# Mutations in a nanobody designed against colicin immunity protein

Target, colicin immunity protein from Pseudomonadota: MKNLDKNFLTETLQLVLDAIELHKNKMPAPLSIDVLNLVRKELEEMIKVMDPQIYTPSYPRFIIDWPDDTGLIEKLVDVDYYYKKIKNTK

Starting nanobody, numbered sequentially along the chain: EVQLVESGGGVVQPGGSLRLSCAASGFISNSNAIYWYRQAAGIERELIATINYNGRDKYVDSVKGRFTISRDNSENTMYLQMNSLRAEDTGLYYCARTMVLDGGDLYWGQGTLVTVSS

The predicted pose of the binder on its target:
């Protein structure tokens, strides 16, 4: 099982920021700019909190059915899956 | 604080080659994408090439097949190999990176000038 830590979330956030930058420059990029902005804000909150009991992202329903030729969507699915399994001692 | 320093610009004939370097002070992690932008006189900077943490490179159509971006993490340096240069490639070339903790704002180098003329 992957160990979910802030580095894993930060790497995923970097890919989201890269996709946003590509959209700004009219280059092919995954997802829409609106979905990417939602995901960015939610990843930032997840990095801040690291506790699914306090914060649970809403983005997973917005990324299904998108083509995944970059690996970003698969990584976002993985992030959601492992984030929800974080076990904190309260 | 991260600083980016471009080098390798110069004057070259059409059809010639140059290799630009982008050296970073501070840590370049595998998670950081690096961008090359260029700016010709009188127009906006345009993104021309990028390489991300997993080694995927992307190019705009105008440079595809002529320019190659690469990264040397052991020396905190990224390169842009420019082949088959044309007059329209003349401009100021910048490397840039996004910073996750600063809301994704771009950080720019100072630029290095490339002049393609006969």
């Amino acid at each position: 099982m992957k160990n979910l830590d802030k580095n894993f979330l930060t790497e995923t956030l970097q890919l989201v920021l890269d996709a946003i930058e590509l959209h700004k420059n009219k280059m092919p990029a995954p997802l829409s700019i609106d979905v990417l902005n939602l995901v960015r804000k939610e990843l930032e909150e997840m990095i801040k909190v690291m506790d699914p009991q306090i914060y649970t992202p809403s983005y997973p329903r917005f990324i299904i059915d998108w083509p995944d030729d970059t690996g970003l969507i698969e990584k976002l699915v993985d992030v959601d899956y492992y984030y929800k399994k974080i076990k904190n001692t309260k | 604080e991260v600083q980016l320093v471009e080098s390798g610009g110069g004057v070259v004939q059409p059809g010639g080659s140059l290799r630009l370097s982008c050296a970073a002070s501070g840590f370049i992690s595998n998670s950081n994408a690096i961008y090359w932008y260029r700016q010709a006189a009188g127009i906006e900077r345009e993104l021309i090439a990028t390489i991300n943490y997993n080694g995927r490179d992307k190019y705009v159509d105008s440079v595809k097949g002529r320019f190659t971006i690469s990264r040397d993490n052991s020396e905190n340096t990224m390169y842009l190999q420019m082949n088959s240069l044309r007059a329209e490639d003349t401009g100021l070339y910048y490397c840039a990176r996004t910073m996750v903790l600063d809301g994704g704002d771009l950080y720019w180098g100072q630029g290095t000038l490339v002049t393609v003329s006969s």

All structures and effects on binding described here are a prediction model's estimates, and none has been measured.

## 1. Thr50 to Val, Tyr59 to Trp and Gly103 to Leu

The first variant makes nanobody Thr50 and Tyr59 in CDR2 and Gly103 in CDR3 more hydrophobic. Their original contacts are unknown, because the parent, here the starting design, cannot be placed reliably on the target. The modelled interaction gets weaker, and the mutations are dropped. The variant also lacks a dependable pose to explain the loss.

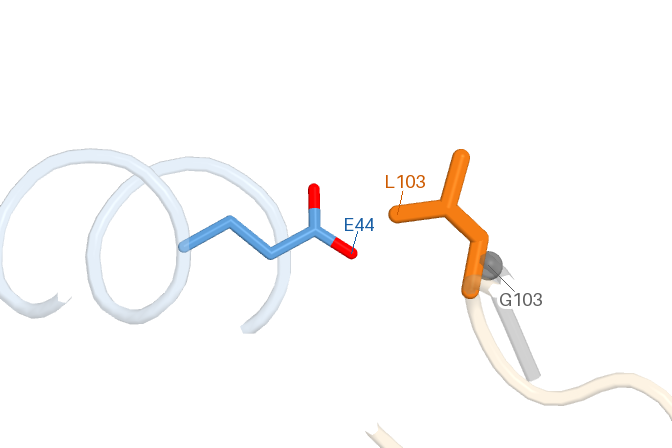
Gly103 to Leu near target Glu44, with the old residue in gray, the new one in orange and the target in blue. In every panel, a dashed line is a polar contact in that particular model; some don't hold up in repeat predictions, and the text doesn't count them.

## 2. Ile28 to Thr, Tyr53 to Arg and Val100 to Ile

Each CDR receives a mutation: Ile28 becomes polar, Tyr53 positively charged and Val100 slightly larger. None has known contacts in the parent. Predicted binding is about the same, so the parent stays. The pose remains uncertain, and the mutations could be individually neutral or could offset one another.

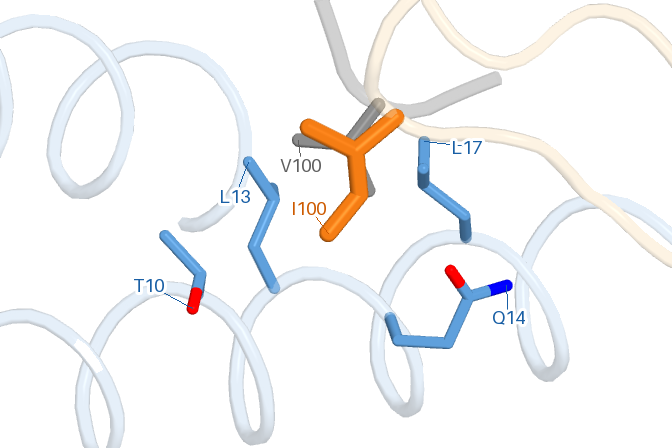
Val100 to Ile, with target Thr10, Leu13, Gln14 and Leu17.

## 3. Tyr35 to His

Tyr35 in CDR1, whose partners are undefined, exchanges its phenol for a smaller imidazole ring. The variant is a poorer predicted binder and is discarded. No contacts can be assigned to His35, but the result suggests that the reach or hydroxyl of tyrosine is useful.

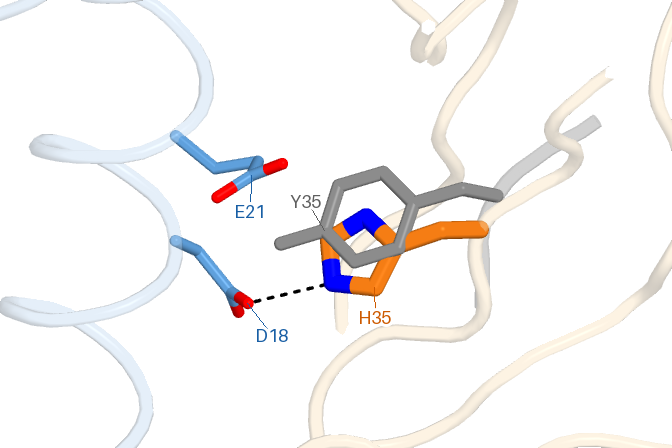
Tyr35 to His, with target Asp18 and Glu21.

## 4. Asn32 to Phe

An aromatic ring replaces the small amide of Asn32, a CDR1 residue with no established contacts. The modelled interaction is essentially unchanged, and the parent is retained. The position seems to tolerate a ring, although adding one does not settle the pose.

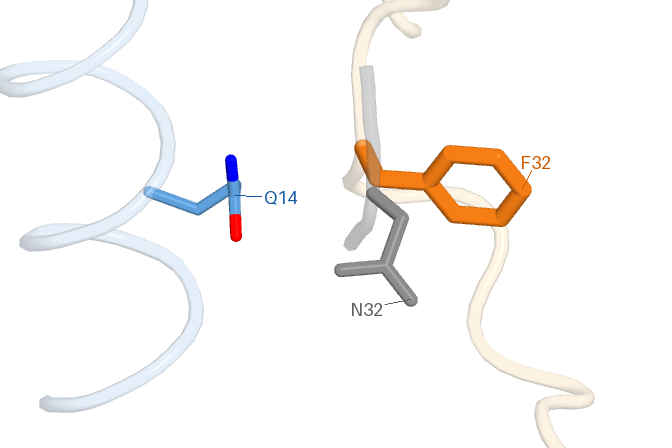
Asn32 to Phe, beside target Gln14.

## 5. Asn32 to Thr, Tyr35 to Lys and Gly104 to His

This variant alters Asn32 and Tyr35 in CDR1 along with Gly104 in CDR3, all without assignable partners. The combination is predicted to destabilize the complex and is rejected. Losing Tyr35 may contribute, given variant 3, but the uncertain structure cannot separate the effects.

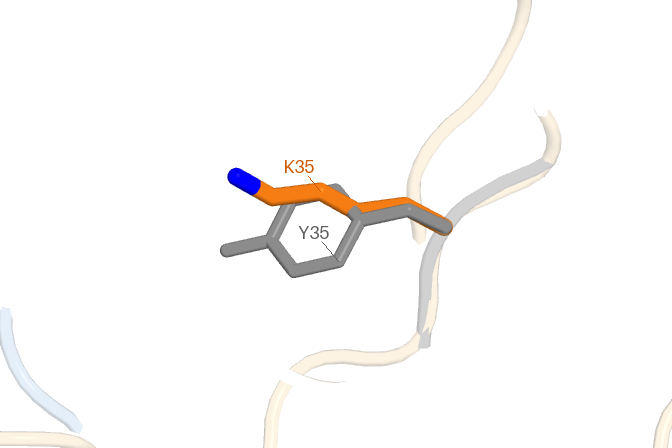
Tyr35 to Lys, with the old binder laid onto the new pose and no target residue close enough to draw.

## 6. Ala33 to Pro, Asn52 to Phe and Val100 to Ile

Proline restricts the CDR1 backbone at Ala33, while Asn52 in CDR2 and Val100 in CDR3 gain nonpolar bulk. What the old residues touch is unresolved. Predicted binding weakens, and the parent stands. The variant has no trustworthy pose, and no single mutation can be blamed.

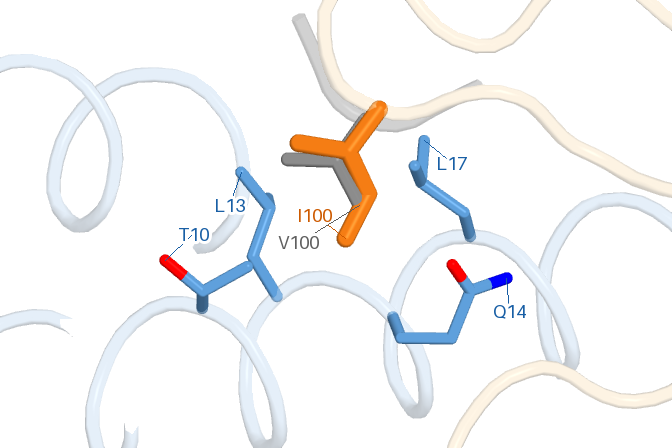
Val100 to Ile, shown with target Thr10, Leu13, Gln14 and Leu17.

## 7. Gly104 to Trp

Gly104, whose surroundings are uncertain, takes on the largest side chain. The result is a poorer predicted binder, which is not kept. Its contacts are equally uncertain, though the loop may need the small size or backbone freedom of glycine.

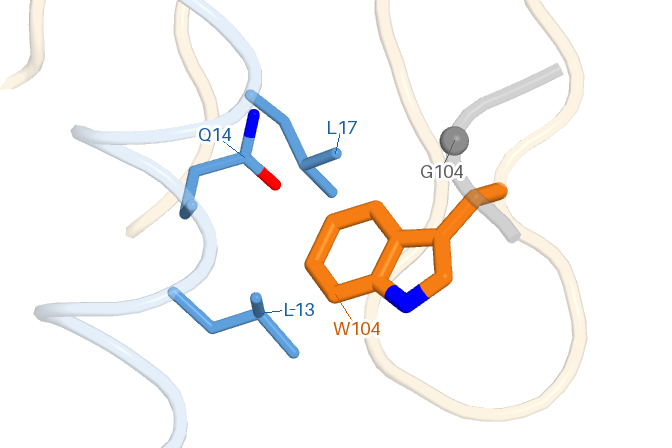
Gly104 to Trp, with target Leu13, Gln14 and Leu17.

## 8. Ser31 to Gln, Val100 to Tyr and Gly103 to Met

Larger residues replace Ser31 in CDR1 and Val100 and Gly103 in CDR3, none of which has a defined partner. The modelled interaction gets weaker, so all three revert. Crowding is conceivable, but there is no reliable structure to confirm it.

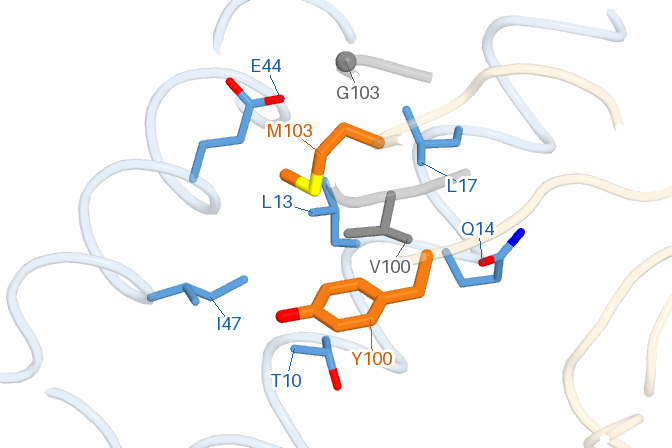
Val100 to Tyr and Gly103 to Met, with target Thr10, Leu13, Gln14, Leu17, Glu44 and Ile47.

## 9. Leu106 to Phe

Leu106, near the end of CDR3 and without known contacts, becomes aromatic while staying hydrophobic. This is predicted to destabilize the complex, and leucine stays. The pose is unresolved, but hydrophobicity alone appears insufficient here.

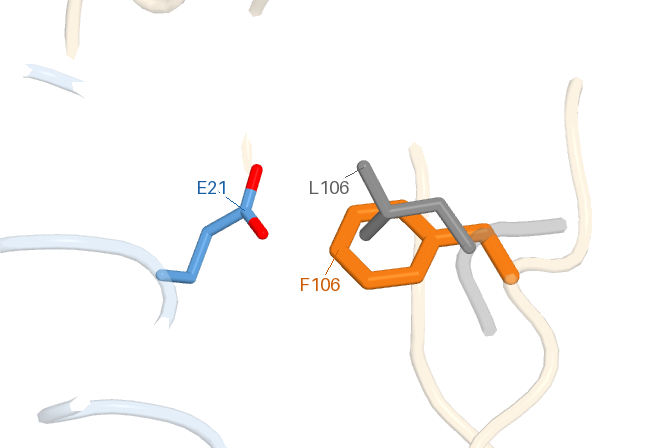
Leu106 to Phe, beside target Glu21.

## 10. Leu106 to Lys

The same leucine now gives way to a flexible, positively charged side chain. The variant is a poorer predicted binder and is set aside, again without dependable contacts. Together, the two mutations suggest a preference for the branched aliphatic shape of leucine.

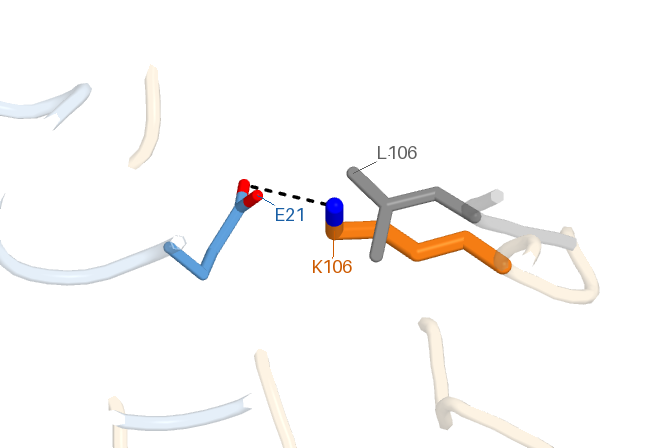
Leu106 to Lys, beside target Glu21.

## 11. Thr98 to Val

Thr98 in CDR3, with no assignable contacts, trades its hydroxyl for a methyl group. The modelled interaction gets stronger, and this variant becomes the parent.

The nanobody now adopts a well-defined pose. Val98 rests against target Leu17 and Glu21 and makes a backbone hydrogen bond to target Gln14, all along one helix. Valine and threonine have nearly the same shape, so the gain probably comes from presenting a fully nonpolar surface to the leucine and to the carbon chain of the glutamate.

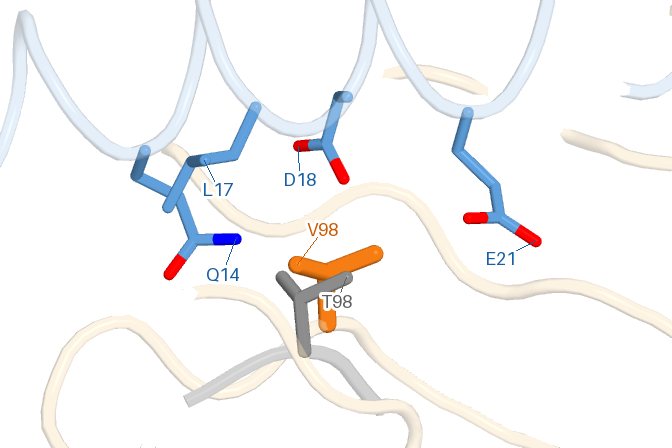
Thr98 to Val, with target Gln14, Leu17, Asp18 and Glu21.

## 12. Asn54 to Arg

Arginine replaces Asn54 in CDR2, which hydrogen bonds to the backbone of target Thr70. The mutation is predicted to stabilize the complex and is carried forward. Arg54 lies against target Thr70 and forms a salt bridge with target Glu74. Its length and positive charge likely suit this acidic stretch well enough to repay the lost hydrogen bond.

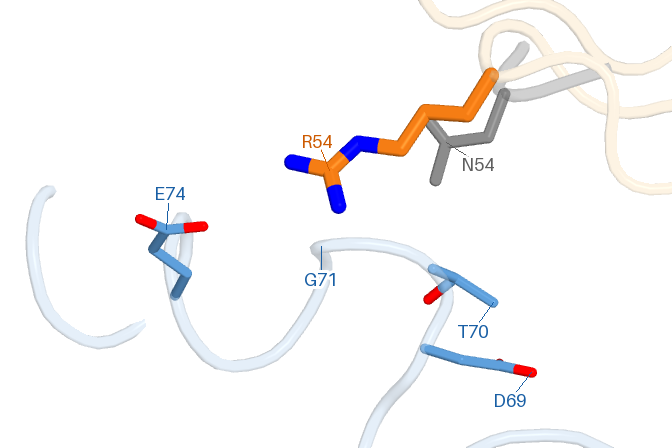
Asn54 to Arg, with target Asp69, Thr70, Gly71 and Glu74.

## 13. Gly104 to Gln

Gly104, which only grazes target Leu17, acquires a long polar side chain. The modelled interaction weakens, and glycine is retained. Gln104 reaches target Ile20, but nanobody Asn32 loses its packing against target Gln14. As tryptophan and the histidine-containing variant also fare worse, a side chain here may disturb the loop or the seating of the nanobody.

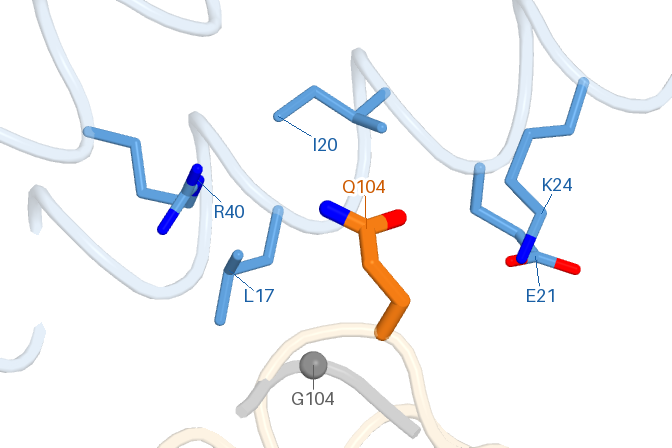
Gly104 to Gln, with target Leu17, Ile20, Glu21, Lys24 and Arg40.

## 14. Ser29 to Ile and Asn32 to Tyr

Both mutations fall in CDR1, where Ser29 brushes target Glu11 and Asn32 both packs against and hydrogen bonds to target Gln14. The variant is a better predicted binder and becomes the parent.

Ile29 has no lasting target contact, while Tyr32 keeps the packing without the hydrogen bond. Nanobody Arg97 now hydrogen bonds to target Gln14. Meanwhile, nanobody Ser31 stops packing against target Glu11 and Gln14, and nanobody Ala33 loses a backbone hydrogen bond to target Asp18. CDR1 may have shifted, but this mixed exchange does not clearly explain the gain or credit either mutation.

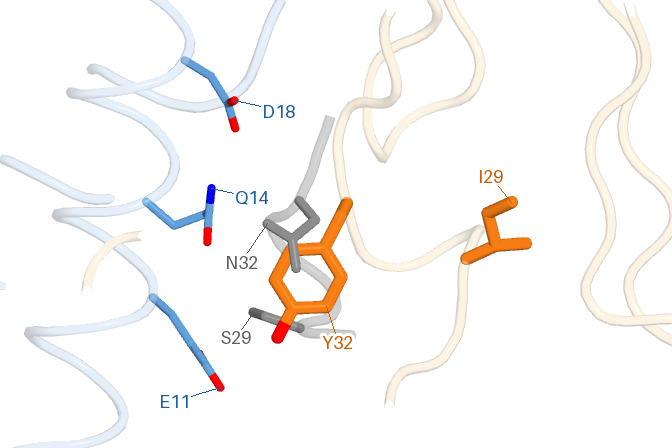
Asn32 to Tyr and Ser29 to Ile, with target Glu11, Gln14 and Asp18.

## 15. Val98 to Lys

Lysine replaces Val98, which sits against target Leu17 and Glu21 and has a backbone hydrogen bond to target Gln14. The modelled interaction gets much weaker, and valine stays.

Lys98 preserves those contacts and adds a salt bridge to target Glu21, but it also approaches the like charge of target Lys24. Nanobody Arg54 gains packing against target Gly71, whereas the links from nanobody Arg56 to target Asp69 and from nanobody Arg97 to target Gln14 disappear. Repulsion and the cost of burying a charge probably outweigh the new salt bridge, consistent with valine also outperforming polar threonine.

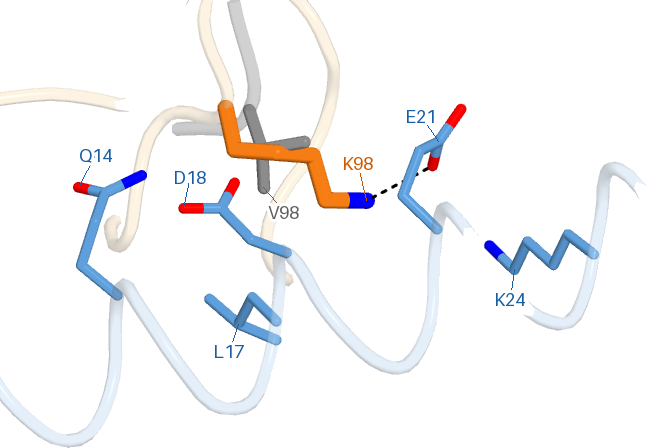
Val98 to Lys, with target Gln14, Leu17, Asp18, Glu21 and Lys24.

## 16. Ala33 to Arg, Lys58 to Gln and Leu101 to Glu

These mutations span the three CDRs. In the parent, Ala33 lightly touches target Asp18, Lys58 lies against target Met27 and hydrogen bonds to the backbone of target Pro28, and Leu101 has no consistent partner. Together they are predicted to stabilize the complex, and all are kept.

Arg33 packs against target Asp18 and Leu22, Gln58 reproduces the contacts of lysine, and Glu101 remains unengaged. Nanobody Val98 gains contact with target Asp18, while nanobody Arg97 loses its hydrogen bond to target Gln14. Fuller coverage of the helix by Arg33 is a plausible cause, but no variant isolates it.

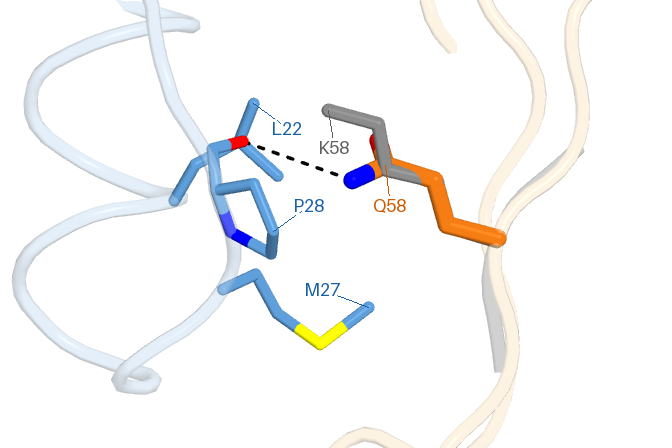
Lys58 to Gln, with target Leu22, Met27 and Pro28.

## 17. Arg56 to Gly

This mutation removes the side chain of Arg56 in CDR2, which forms a salt bridge with target Asp69. Predicted binding hardly moves, and the parent is retained. Gly56 makes no persistent contact, so the bridge seems to contribute little overall, as is common when water competes for a charge pair.

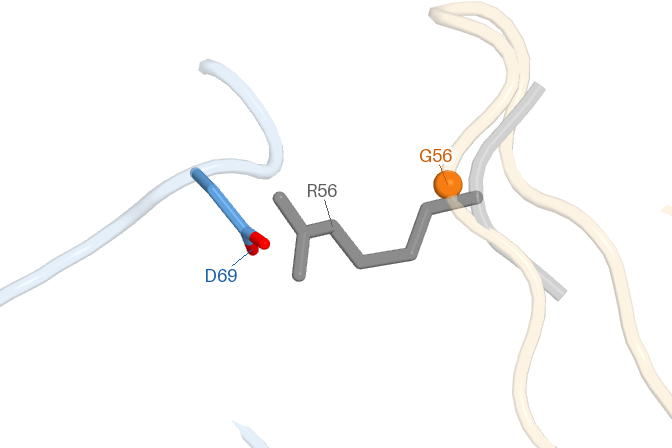
Arg56 to Gly, with target Asp69.

## 18. Asp57 to Thr

Neutral threonine replaces Asp57, a CDR2 residue with no regular target contact. The variant is a comparable predicted binder and is not adopted. Thr57 does not engage the target either, which probably explains the indifference.

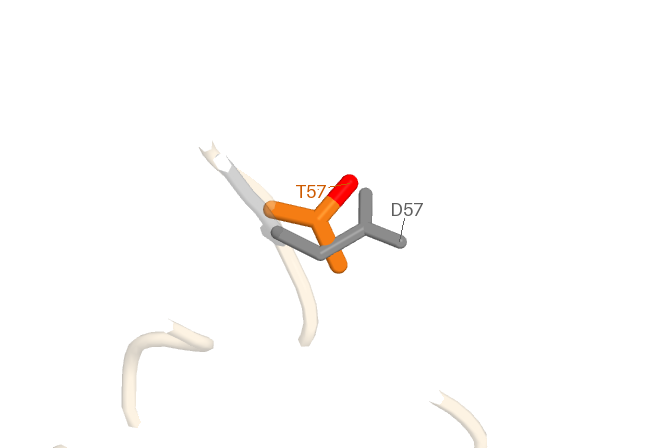
Asp57 to Thr, with no target residue near enough to draw.

## 19. Tyr35 to Lys

Lysine replaces Tyr35, which hydrogen bonds to the side chain and backbone of target Asp18 and leans on target Glu21. The mutation is predicted to destabilize the complex severely and is rejected. The nanobody can no longer be placed with confidence. Although lysine complements the nearby acids in charge, it presumably cannot reproduce the fit of a rigid ring with a well-placed hydroxyl, which the shorter histidine also lacks.

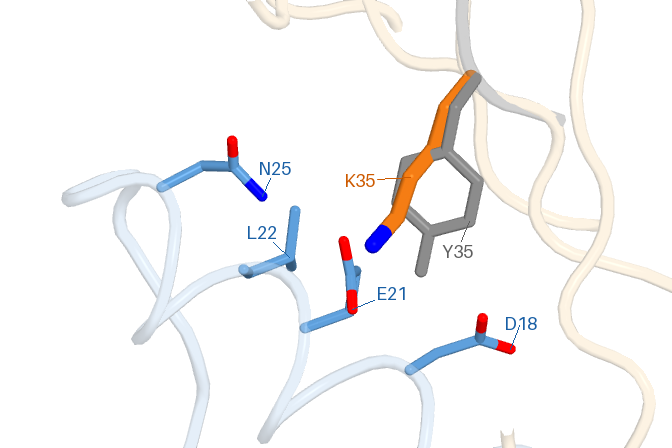
Tyr35 to Lys, with the variant laid onto the parent's pose and target Asp18, Glu21, Leu22 and Asn25 drawn.

## The resulting design

Variant 16 is the best overall, and is a far better predicted binder than the starting nanobody, with a confidently modelled interface. It carries Ser29 to Ile, Asn32 to Tyr, Ala33 to Arg, Asn54 to Arg, Lys58 to Gln, Thr98 to Val and Leu101 to Glu.

Final sequence: EVQLVESGGGVVQPGGSLRLSCAASGFIINSYRIYWYRQAAGIERELIATINYRGRDQYVDSVKGRFTISRDNSENTMYLQMNSLRAEDTGLYYCARVMVEDGGDLYWGQGTLVTVSS

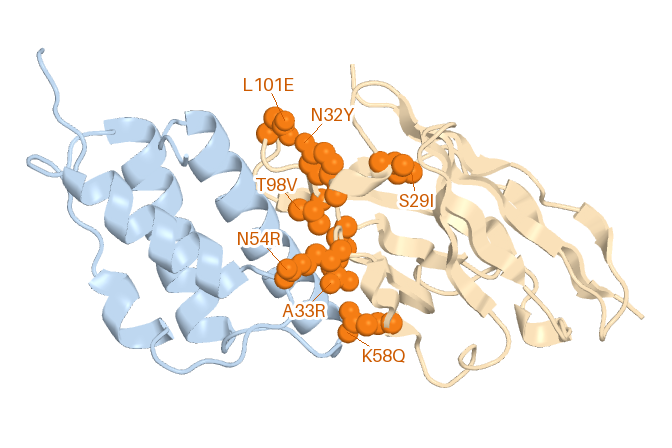
The final complex, with the target in pale blue, the nanobody in pale orange and side chains that differ from the start as orange spheres.

## What the predictions favor for this target

The predictions favor a binder that closely covers the target helix from Leu13 to Asn25. The clearest preferences are tyrosine at nanobody position 35, hydrogen bonding to target Asp18, and a compact nonpolar residue at position 98, where valine meets target Leu17, Asp18 and Glu21. Around them, nanobody Tyr32, Arg33, Tyr53, Val100 and Leu106 pack along the same helix. Of these, only Leu106 is directly tested by single mutations, and it is preferred to both phenylalanine and lysine.

The framework also takes part, although no variant tests it: Tyr37 hydrogen bonds to target Glu21 and Asn25, and Leu47 touches target Asn25 and Met27. Nanobody Gln58 engages target Met27 and Pro28, and nanobody Gly103 makes a backbone hydrogen bond to target Arg40. Arginine is favored over asparagine at position 54, though its salt bridge is not among the final model's main contacts. Positions 56 and 57 appear tolerant.

The predictions disfavor replacing Tyr35, putting a polar residue at position 98 and adding bulk at Gly104. They also argue against choosing residues by charge alone. Lysine at position 35, 98 or 106 weakens the modelled interaction, even though all three positions face target Glu21 in the final complex. That part of the target appears to reward close packing and well-aimed hydrogen bonds more than an opposing charge.